Tuning an antibody against a DUF3795 protein

The starting design is an antibody Fv set against a DUF3795 domain-containing protein from Bacillota, possibly a single domain of it. Structures and outcomes here all come from computation, and none has been checked by experiment.

Target sequence: MEKIIAACGNDCMACPRYVAHPCEKTDEQLRHTAELWMKIGYRDHIVTNEEISCRGCKPENWCRYQVVKCCQDRGITTCADCQEYPCDNMKECFQVTKSFEPKCREVCTEEEYLQLKRAFFEKEENLGRLLR

Starting Fv: VH: DVQLQESGPSLVKPSQTLSLTCSVTGDSNTEDHWSWIRKFPGNRLEYMGYVNDEGRTFYNPSLKSRISITRDTSKNQYYLDLNSVTTEDTATYYCANIGEGYWGQGTLVTVSA VL: DIVLTQSPATLSVTPGNSVSLSCRASQSIDEYLHWYQQKSHESPRLLIKAASILMSGIPSRFSGSGSGTDFTLSINSVETEDFGMYFCQQVKDLPLTFGGGTKLEIK

Modelled complex:
């Protein structure tokens, strides 16, 4: 299974927001994602297709953990390349991310849940594969 | 669980800027819309606007461009500035993540000379 | 702006009885409506999201129904802690808007 692993370990290939090649999405797919994000609680309302779309993480993007910026400042591509991995910041990221998984199960279909799990809830596993 | 707390002045003079801070603690990794809502005397609620994790904002047109909502992601804090206040801006101000149902306790701000 | 009209403005009830609160939208908002409870000197508490999804920690005597323009919050066997204000909120279009509220009070 092909993956696009972000610096923090997210898999952009599975992410329903990611629109960069080869993950182009139809307007209908993006509308579905916006509705799902509101039901899960990630957005306060039904956002526009442009607002729900993601073209990848950049240092200027909001991130509580500042992972892309940290990696850029250290000259590395992912946290798996960091000498301090897994640092306290990443340990917190893994723990907090896992705590949101039950919320998704409450509102997602099985297919939606498995997609979100692959995209967002396997960060540590994905980074672990890169260490090998 | 997420906890929100508003802080700022309880009394502001007309024509001044009302500035409030929302401090967020707890598991906020995936909640990314941070809103300001106010409740006027008489129980009318008004949605003021939000800022999200990509830095996008929305401001209710009813506020006539007097509003600014900003954030400091390193401090996990969100800010409301409301310019040129009048006595009609007297209200209890809340910060909230509406999608998850987290609301601060609210802070009463009185605009009076 | 989408206008939400709540009725009745005040509802007097004896504890143990069941009640229904109405919220009507000026245009279709599909199922994108939230219900809140607000007691005196407290912040709003989210009870129901997206018309019918009961929030964790909210007693099962609360339920929500409806879609389009007509929405109902039901409380089966009202308890004394349920008295207070109830607000609906639409979350389909910006600016988000709230209903005027229904006061639930002891008869």
């Amino acid at each position: 299974m092909e993956k696009i692993i972000a610096a923090c370990g997210n898999d952009c290939m599975a992410c329903p927001r990611y629109v960069a090649h080869p993950c182009e999405k139809t307007d209908e797919q993006l509308r579905h994602t916006a509705e799902l994000w509101m039901k899960i609680g990630y957005r306060d309302h039904i956002v526009t297709n442009e607002e729900i779309s993601c073209r990848g993480c950049k240092p200027e993007n909001w991130c509580r953990y500042q992972v892309v910026k940290c990696c850029q400042d250290r000259g590395i591509t992912t946290c798996a390349d960091c000498q301090e991995y897994p640092c306290d910041n990443m340990k917190e990221c893994f723990q907090v991310t896992k705590s949101f998984e039950p919320k998704c199960r409450e509102v997602c279909t099985e297919e939606e849940y498995l997609q979100l799990k692959r995209a967002f809830f396997e960060k540590e596993e994905n980074l672990g594969r890169l260490l090998r | 669980d997420v906890q929100l707390q508003e802080s700022g002045p309880s009394l502001v003079k007309p024509s001044q800027t009302l500035s409030l801070t929302c401090s967020v603690t707890g598991d906020s990794n995936t909640e990314d819309h941070w809103s300001w809502i106010r409740k006027f005397p008489g129980n009318r609620l008004e949605y003021m606007g939000y800022v999200n994790d990509e830095g996008r904002t929305f401001y209710n047109p009813s506020l006539k461009s007097r509003i600014s909502i900003t954030r400091d992601t390193s401090k996990n804090q969100y800010y409301l500035d409301l310019n040129s206040v009048t006595t009609e801006d007297t209200a209890t101000y809340y910060c909230a993540n509406i999608g998850e149902g987290y609301w601060g306790q609210g802070t009463l701000v009185t605009v009076s000379a | 702006d989408i206008v939400l009209t709540q009725s009745p403005a005040t509802l007097s009830v004896t504890p143990g009885n069941s009640v229904s609160l109405s919220c009507r939208a000026s245009q279709s908002i599909d199922e994108y409506l939230h219900w809140y409870q607000q007691k005196s000197h407290e912040s709003p508490r989210l009870l129901i999201k997206a018309a019918s999804i009961l929030m964790s920690g909210i007693p099962s005597r609360f339920s929500g129904s409806g879609s389009g323009t007509d929405f109902t919050l039901s409380i089966n066997s009202v308890e004394t802690e349920d008295f207070g204000m109830y607000f609906c909120q639409q979350v389909k279009d910006l600016p988000l808007t709230f209903g005027g509220g229904t006061k639930l009070e002891i008869k």

Numbering runs sequentially along each chain, and antibody residues are labelled heavy or light. The Fv straddles the target loop from G41 to V47. Heavy H33, I98 and G99 hydrogen-bond to target D44, while heavy Y50 and light L94 and L96 surround target H45. To one side, heavy CDR-H1 and CDR-H2 reach target F100 and W62. To the other, the light chain meets the helix carrying target E35, M38 and K39. Each candidate is compared with the parent sequence, the best design up to that point.

Does heavy N29→Y + heavy G99→L compromise binding relative to the parent sequence? Result: yes, severely, in the prediction. Heavy N29 lies against target F100 in the parent, and the backbone of heavy G99 bonds to target D44. With both side chains enlarged, no reliable pose emerges. Crowding is plausible, but neither mutation can be singled out.

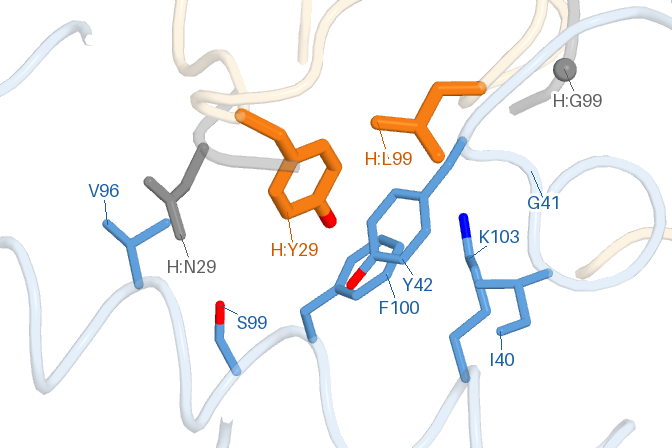
Heavy N29→Y + heavy G99→L with target G41, Y42 and F100, old side chains in gray, new ones in orange and target residues in blue. Here and below, any dashes link polar atoms that lie close in one sampled model; the discussion ignores those that don't recur across predictions.

Is heavy G99→T + light K92→R tolerated without loss of affinity? Result: no, predicted affinity falls. The threonine touches target G41 and D44 and bonds to the backbone of target R43, but the backbone bonds from heavy 98 and 99 to target D44 disappear. Light 92, which only grazed target I46, now puts a positive charge near target R31. Either change could be costly.

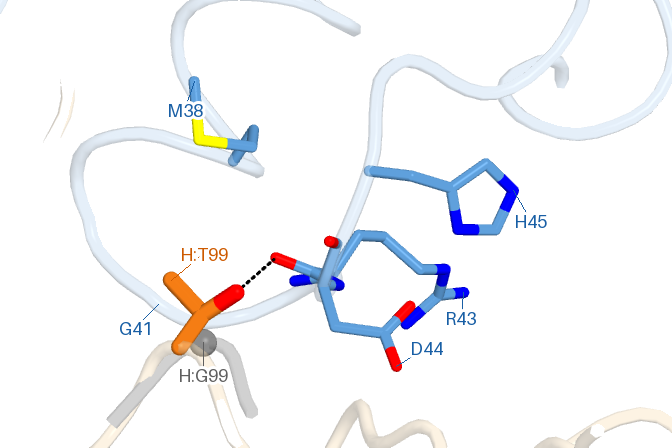
Heavy G99→T with target G41, R43 and D44.

Should heavy E54→D be avoided? Result: no, it boosts predicted binding. The shorter CDR-H2 acid gives up a salt bridge to target R17 and just brushes target W62. Heavy H33 gains a hydrogen bond to target D44, while light E31 loses its salt bridge to target K39. These contacts do not clearly explain the gain. This candidate becomes the parent sequence.

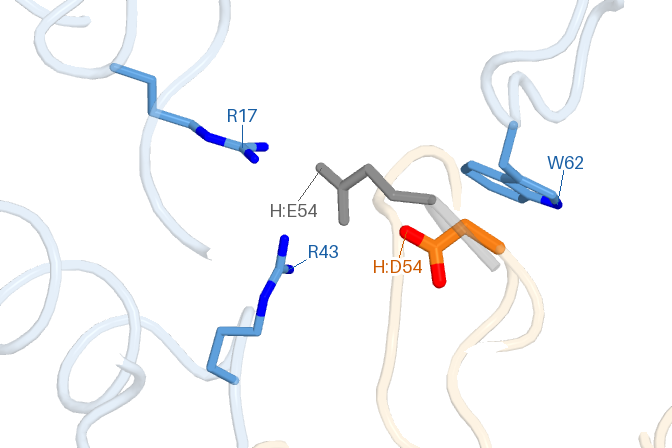
Heavy E54→D with target R17, R43 and W62.

Up, down or flat: where does binding go after heavy S28→Y + light I53→S + light K92→F? Result: flat, by the model. Heavy 28 trades a backbone hydrogen bond to target R64 for packing against it. Light 53 lets go of target K39, and the phenylalanine at light 92 finds no lasting partner. Gains and losses may cancel, and the parent stays.

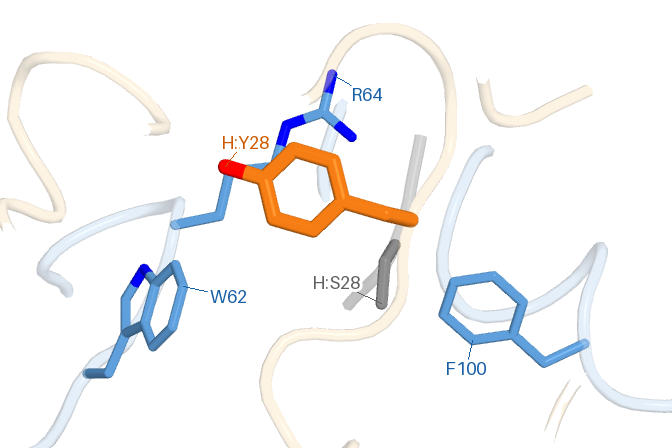
Heavy S28→Y with target W62, R64 and F100.

Does heavy D53→T + light V91→I strengthen or weaken the complex? Result: it is predicted to weaken it. Heavy 53 stays against target W62 and adds a backbone bond to it. In CDR-L3, light 91 keeps target M38 but loses both target H45 and its backbone pairing with target I46. The longer isoleucine may fit poorly there, though it is not tested alone.

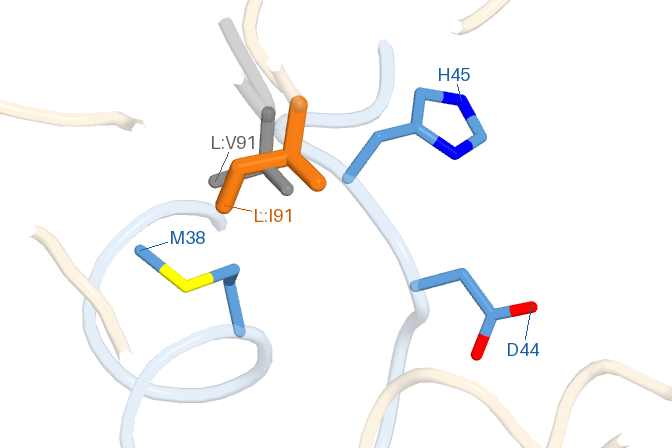
Light V91→I with target M38, D44 and H45.

Does heavy T30→I + heavy R56→I compromise binding? Result: yes, modelled binding suffers. Heavy 56 still rests against target E51, but without a positive charge to complement that acid. Heavy 30 loses its contact with target Y42, and the bond from heavy H33 to target D44 goes too. Extra hydrophobicity brings no new packing here.

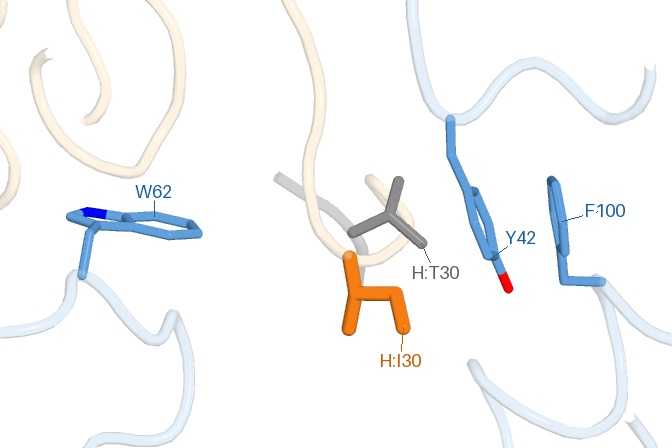
Heavy T30→I with target Y42, W62 and F100.

Is heavy H33→N + heavy D53→I + light S56→Y tolerated? Result: no, affinity is expected to drop. The histidine at heavy 33 touches target R43 and hydrogen-bonds to target D44 and E51, whereas the smaller asparagine keeps only the first contact. Heavy 53 remains on target W62, adding a backbone bond, and light 56 still only skims target E106. The lost reach of heavy 33 is the likeliest cause.

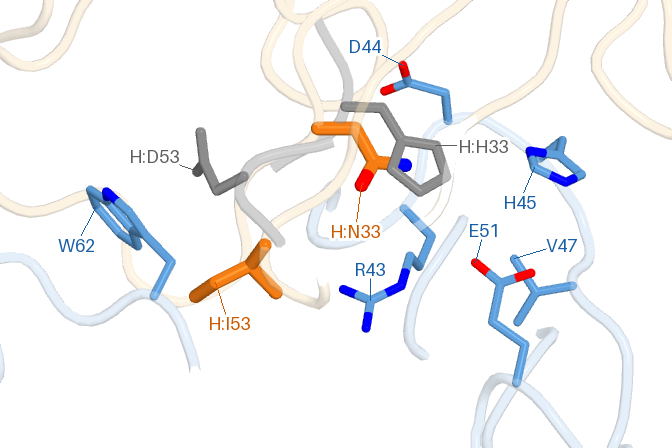
Heavy H33→N + heavy D53→I with target R43, D44, E51 and W62.

Should heavy H33→N + heavy Y50→F + light A50→S be avoided? Result: yes, predicted binding drops steeply. The model cannot place this candidate with confidence, so its contacts are unknown. In the parent, heavy H33 and Y50 hold neighbouring target residues D44 and H45, while light A50 lies at the edge of target M38 and K39. Disturbing both heavy residues together may undermine the central grip.

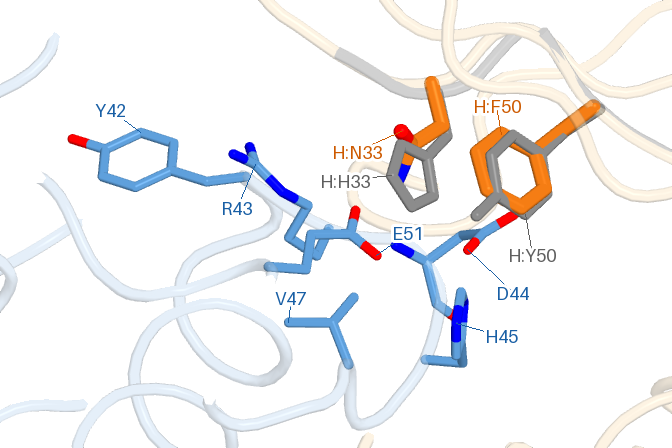
Heavy H33→N + heavy Y50→F laid onto the parent's pose, with target R43, D44, H45 and E51.

Is binding up, down or flat after heavy H33→Y? Result: computed binding is flat. Tyrosine keeps the packing with target R43 and D44 and the hydrogen bond to target E51. It loses the bond to target D44 but reaches target H45. This suggests that either polar ring can span the site. The parent keeps its histidine.

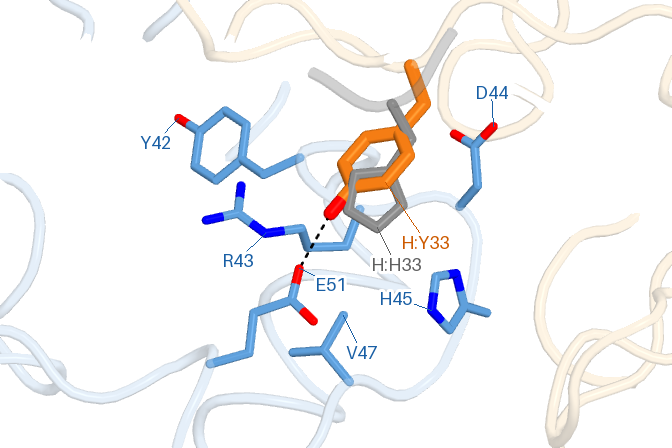
Heavy H33→Y with target R43, D44, H45 and E51.

Does heavy G99→D strengthen or weaken the complex? Result: it weakens it greatly in the prediction, leaving no dependable pose. In the parent, this CDR-H3 glycine lies just within reach of target G41, R43 and D44. Aspartate would add bulk there, along with a negative charge beside target D44. This time the loss belongs to a single mutation.

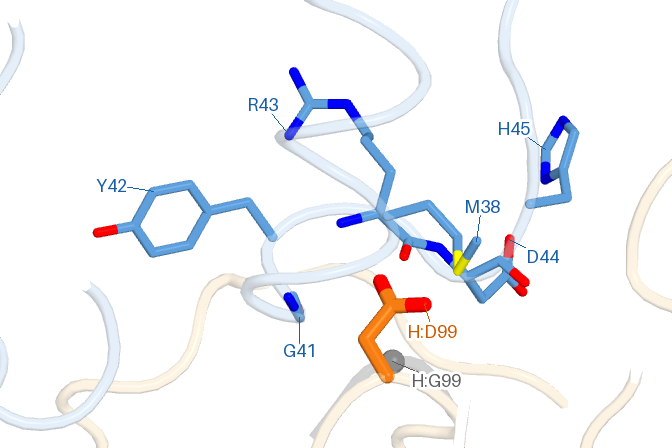
Heavy G99→D laid onto the parent's pose, with target G41, R43 and D44.

Does heavy S28→G + heavy N29→I + heavy D53→L compromise binding? Result: yes, the model has it binding less well. Heavy 28 loses its backbone bond to target R64. Heavy N29 nestles among target Y65, V96 and F100 and bonds to target T97, but isoleucine holds none of these. Heavy 53 also loosens on target W62. This flank of the interface appears to lift away.

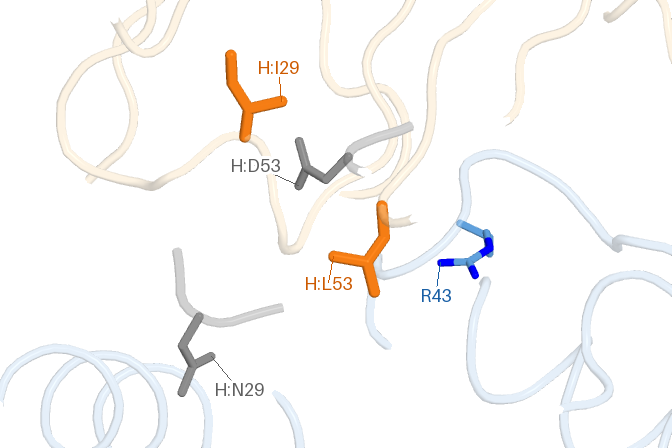
Heavy N29→I + heavy D53→L with target R43, the parent laid onto the new pose.

Is heavy T30→Y + heavy D53→N + light K92→S tolerated? Result: yes, and predicted affinity even improves. Where threonine touched only target Y42, the tyrosine also reaches target T97 and F100, plausibly because a broad ring suits this aromatic patch. Heavy N53 stays on target W62, and light 92 remains marginal. Nearby, heavy D54 gains a bond to the backbone of target W62, and heavy D32 replaces heavy E31 in a salt bridge with target R43. The credit cannot be divided, and all three mutations enter the parent sequence.

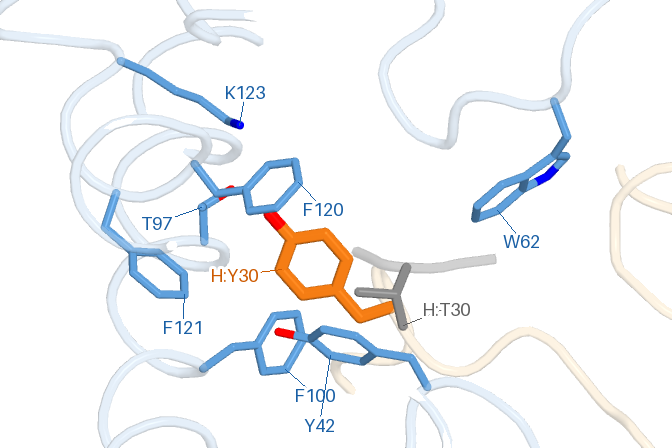
Heavy T30→Y with target Y42, W62, T97 and F100.

Should heavy Y50→F + light S92→F be avoided? Result: yes, binding is expected to fall. Without its hydroxyl, heavy 50 still sits against target H45, but light L96 loses contact with that histidine. The ring at light 92 merely grazes target R31 and I46. Looser packing around target H45 may contribute, though the contacts explain little.

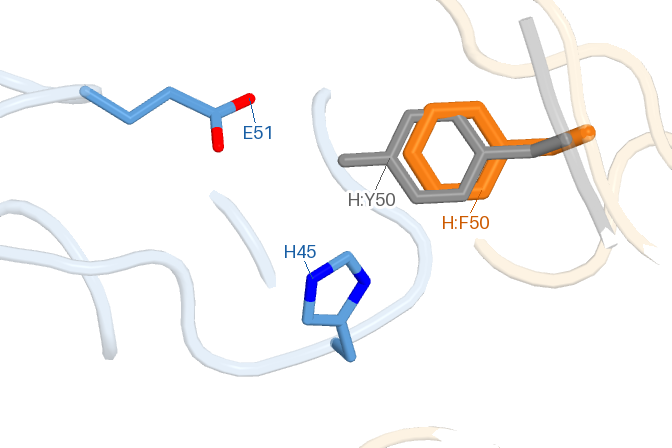
Heavy Y50→F with target H45 and E51.

Up, down or flat: what follows heavy E100→N + light M55→E? Result: predicted binding goes up. Heavy 100 gives up its salt bridge to target K103, stays against target G41 and now hydrogen-bonds to that glycine's backbone. An amide can donate such a bond, which a charged carboxylate cannot. Light 55 has no stable target contact in either form, so the asparagine is the more obvious explanation, though it is not isolated. Both mutations are carried forward.

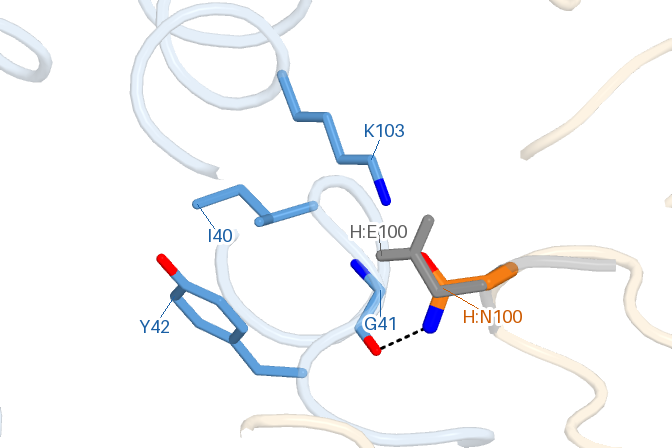
Heavy E100→N with target G41, Y42 and K103.

Does heavy G99→M strengthen or weaken the complex? Result: it weakens the modelled complex sharply. Methionine keeps the backbone bond to target D44 and adds packing with target M38, G41, R43 and D44, while light K49 slips off target K39. The longer contact list does not explain the loss. Perhaps any side chain here crowds the interface or strains a loop shape that glycine allows.

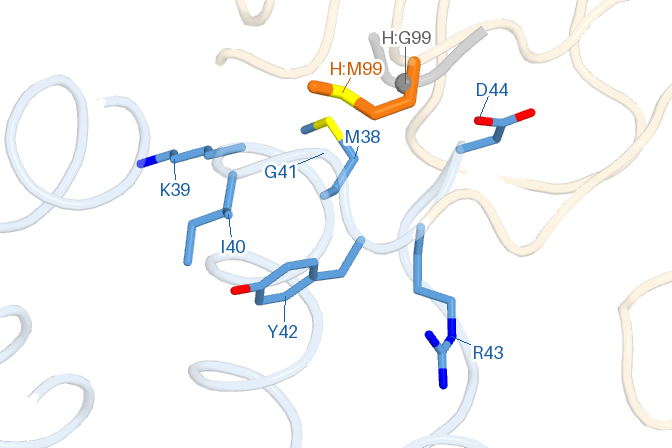
Heavy G99→M with target M38, G41, R43 and D44.

Does heavy N97→K + heavy G99→Y + light V91→Y compromise binding? Result: yes, heavily, according to the model. Heavy 97 stays on the fringe of target D44. Heavy Y99 keeps its backbone bond and presses against target M38, K39 and D44, but the pose moves. Light 91 loses target H45 and I46, and heavy D32 loses its salt bridge to target R43. The new rings probably demand more room than the site offers.

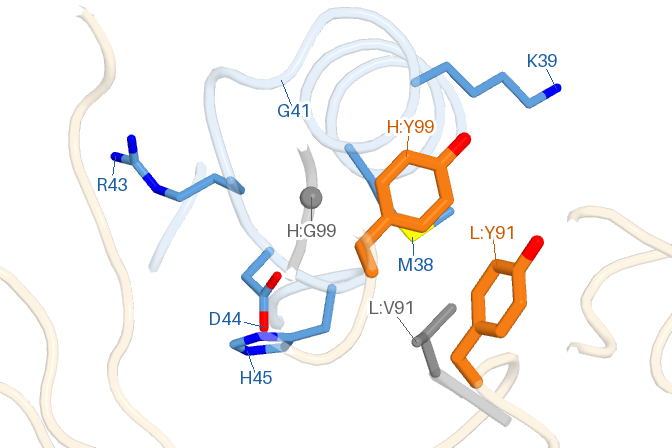
Heavy G99→Y + light V91→Y with target M38, K39, D44 and H45.

Is heavy Y50→L + heavy N53→V tolerated without loss of affinity? Result: no, computed affinity is lost. Leucine hardly reaches target H45, where tyrosine lay against it. Valine keeps contact with target W62, but heavy D54 loses its bond to that residue's backbone. New framework contacts with target W62 apparently do not compensate, and the parent stands.

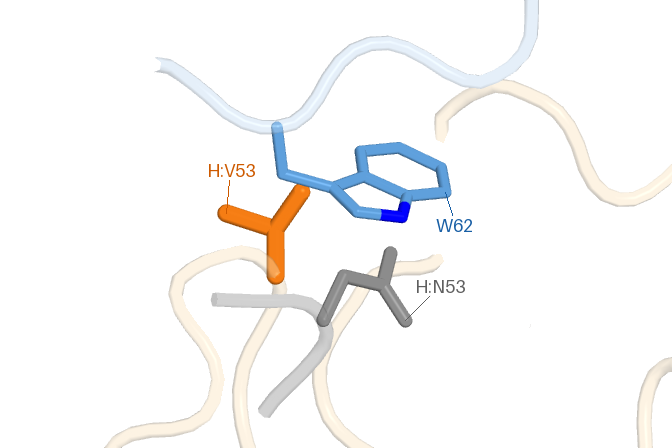
Heavy N53→V with target W62.

The best design is therefore the candidate that introduced heavy E100→N + light M55→E. It also inherits heavy E54→D and heavy T30→Y + heavy D53→N + light K92→S. Its interface is modelled with confidence, and it is predicted to bind far better than the starting Fv.

Final Fv: VH: DVQLQESGPSLVKPSQTLSLTCSVTGDSNYEDHWSWIRKFPGNRLEYMGYVNNDGRTFYNPSLKSRISITRDTSKNQYYLDLNSVTTEDTATYYCANIGNGYWGQGTLVTVSA VL: DIVLTQSPATLSVTPGNSVSLSCRASQSIDEYLHWYQQKSHESPRLLIKAASILESGIPSRFSGSGSGTDFTLSINSVETEDFGMYFCQQVSDLPLTFGGGTKLEIK

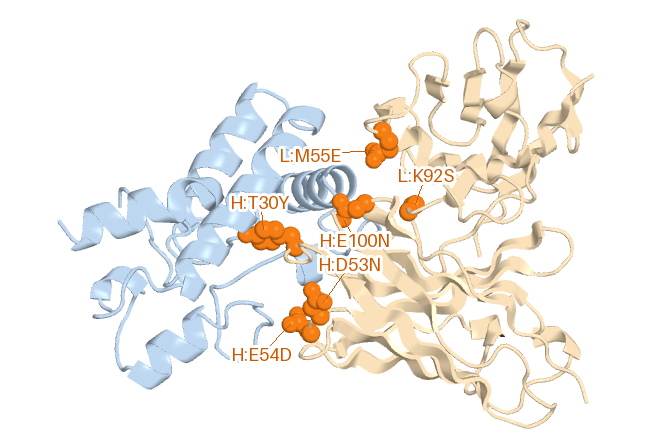
The whole final complex, with the target in pale blue, the antibody in pale orange and side chains that differ from the start as orange spheres.

What does this target want from a binder? The predictions favor a close fit around its G41 to I46 loop. Target D44 takes backbone bonds from heavy I98 and G99, and glycine is the clear preference at heavy 99, since every candidate replacing it fares worse. Histidine or tyrosine serves at heavy 33, beside heavy D32 and its salt bridge to target R43. Target H45 is best enclosed by tyrosine at heavy 50, a compact valine at light 91 and the leucines at light 94 and 96.

Around that core, the predictions favor tyrosine at heavy 30 against target Y42 and F100, short polar residues at heavy 53 and 54 beside target W62, and asparagine at heavy 100 facing the backbone of target G41. Of these, only aspartate at heavy 54 is tested alone. With the same caution about combined mutations, the predictions argue against shrinking heavy 33, replacing heavy N29 or Y50, enlarging light 91, or putting an aliphatic residue at heavy 53. Above all, they argue against filling the space at heavy 99, even when doing so adds contacts.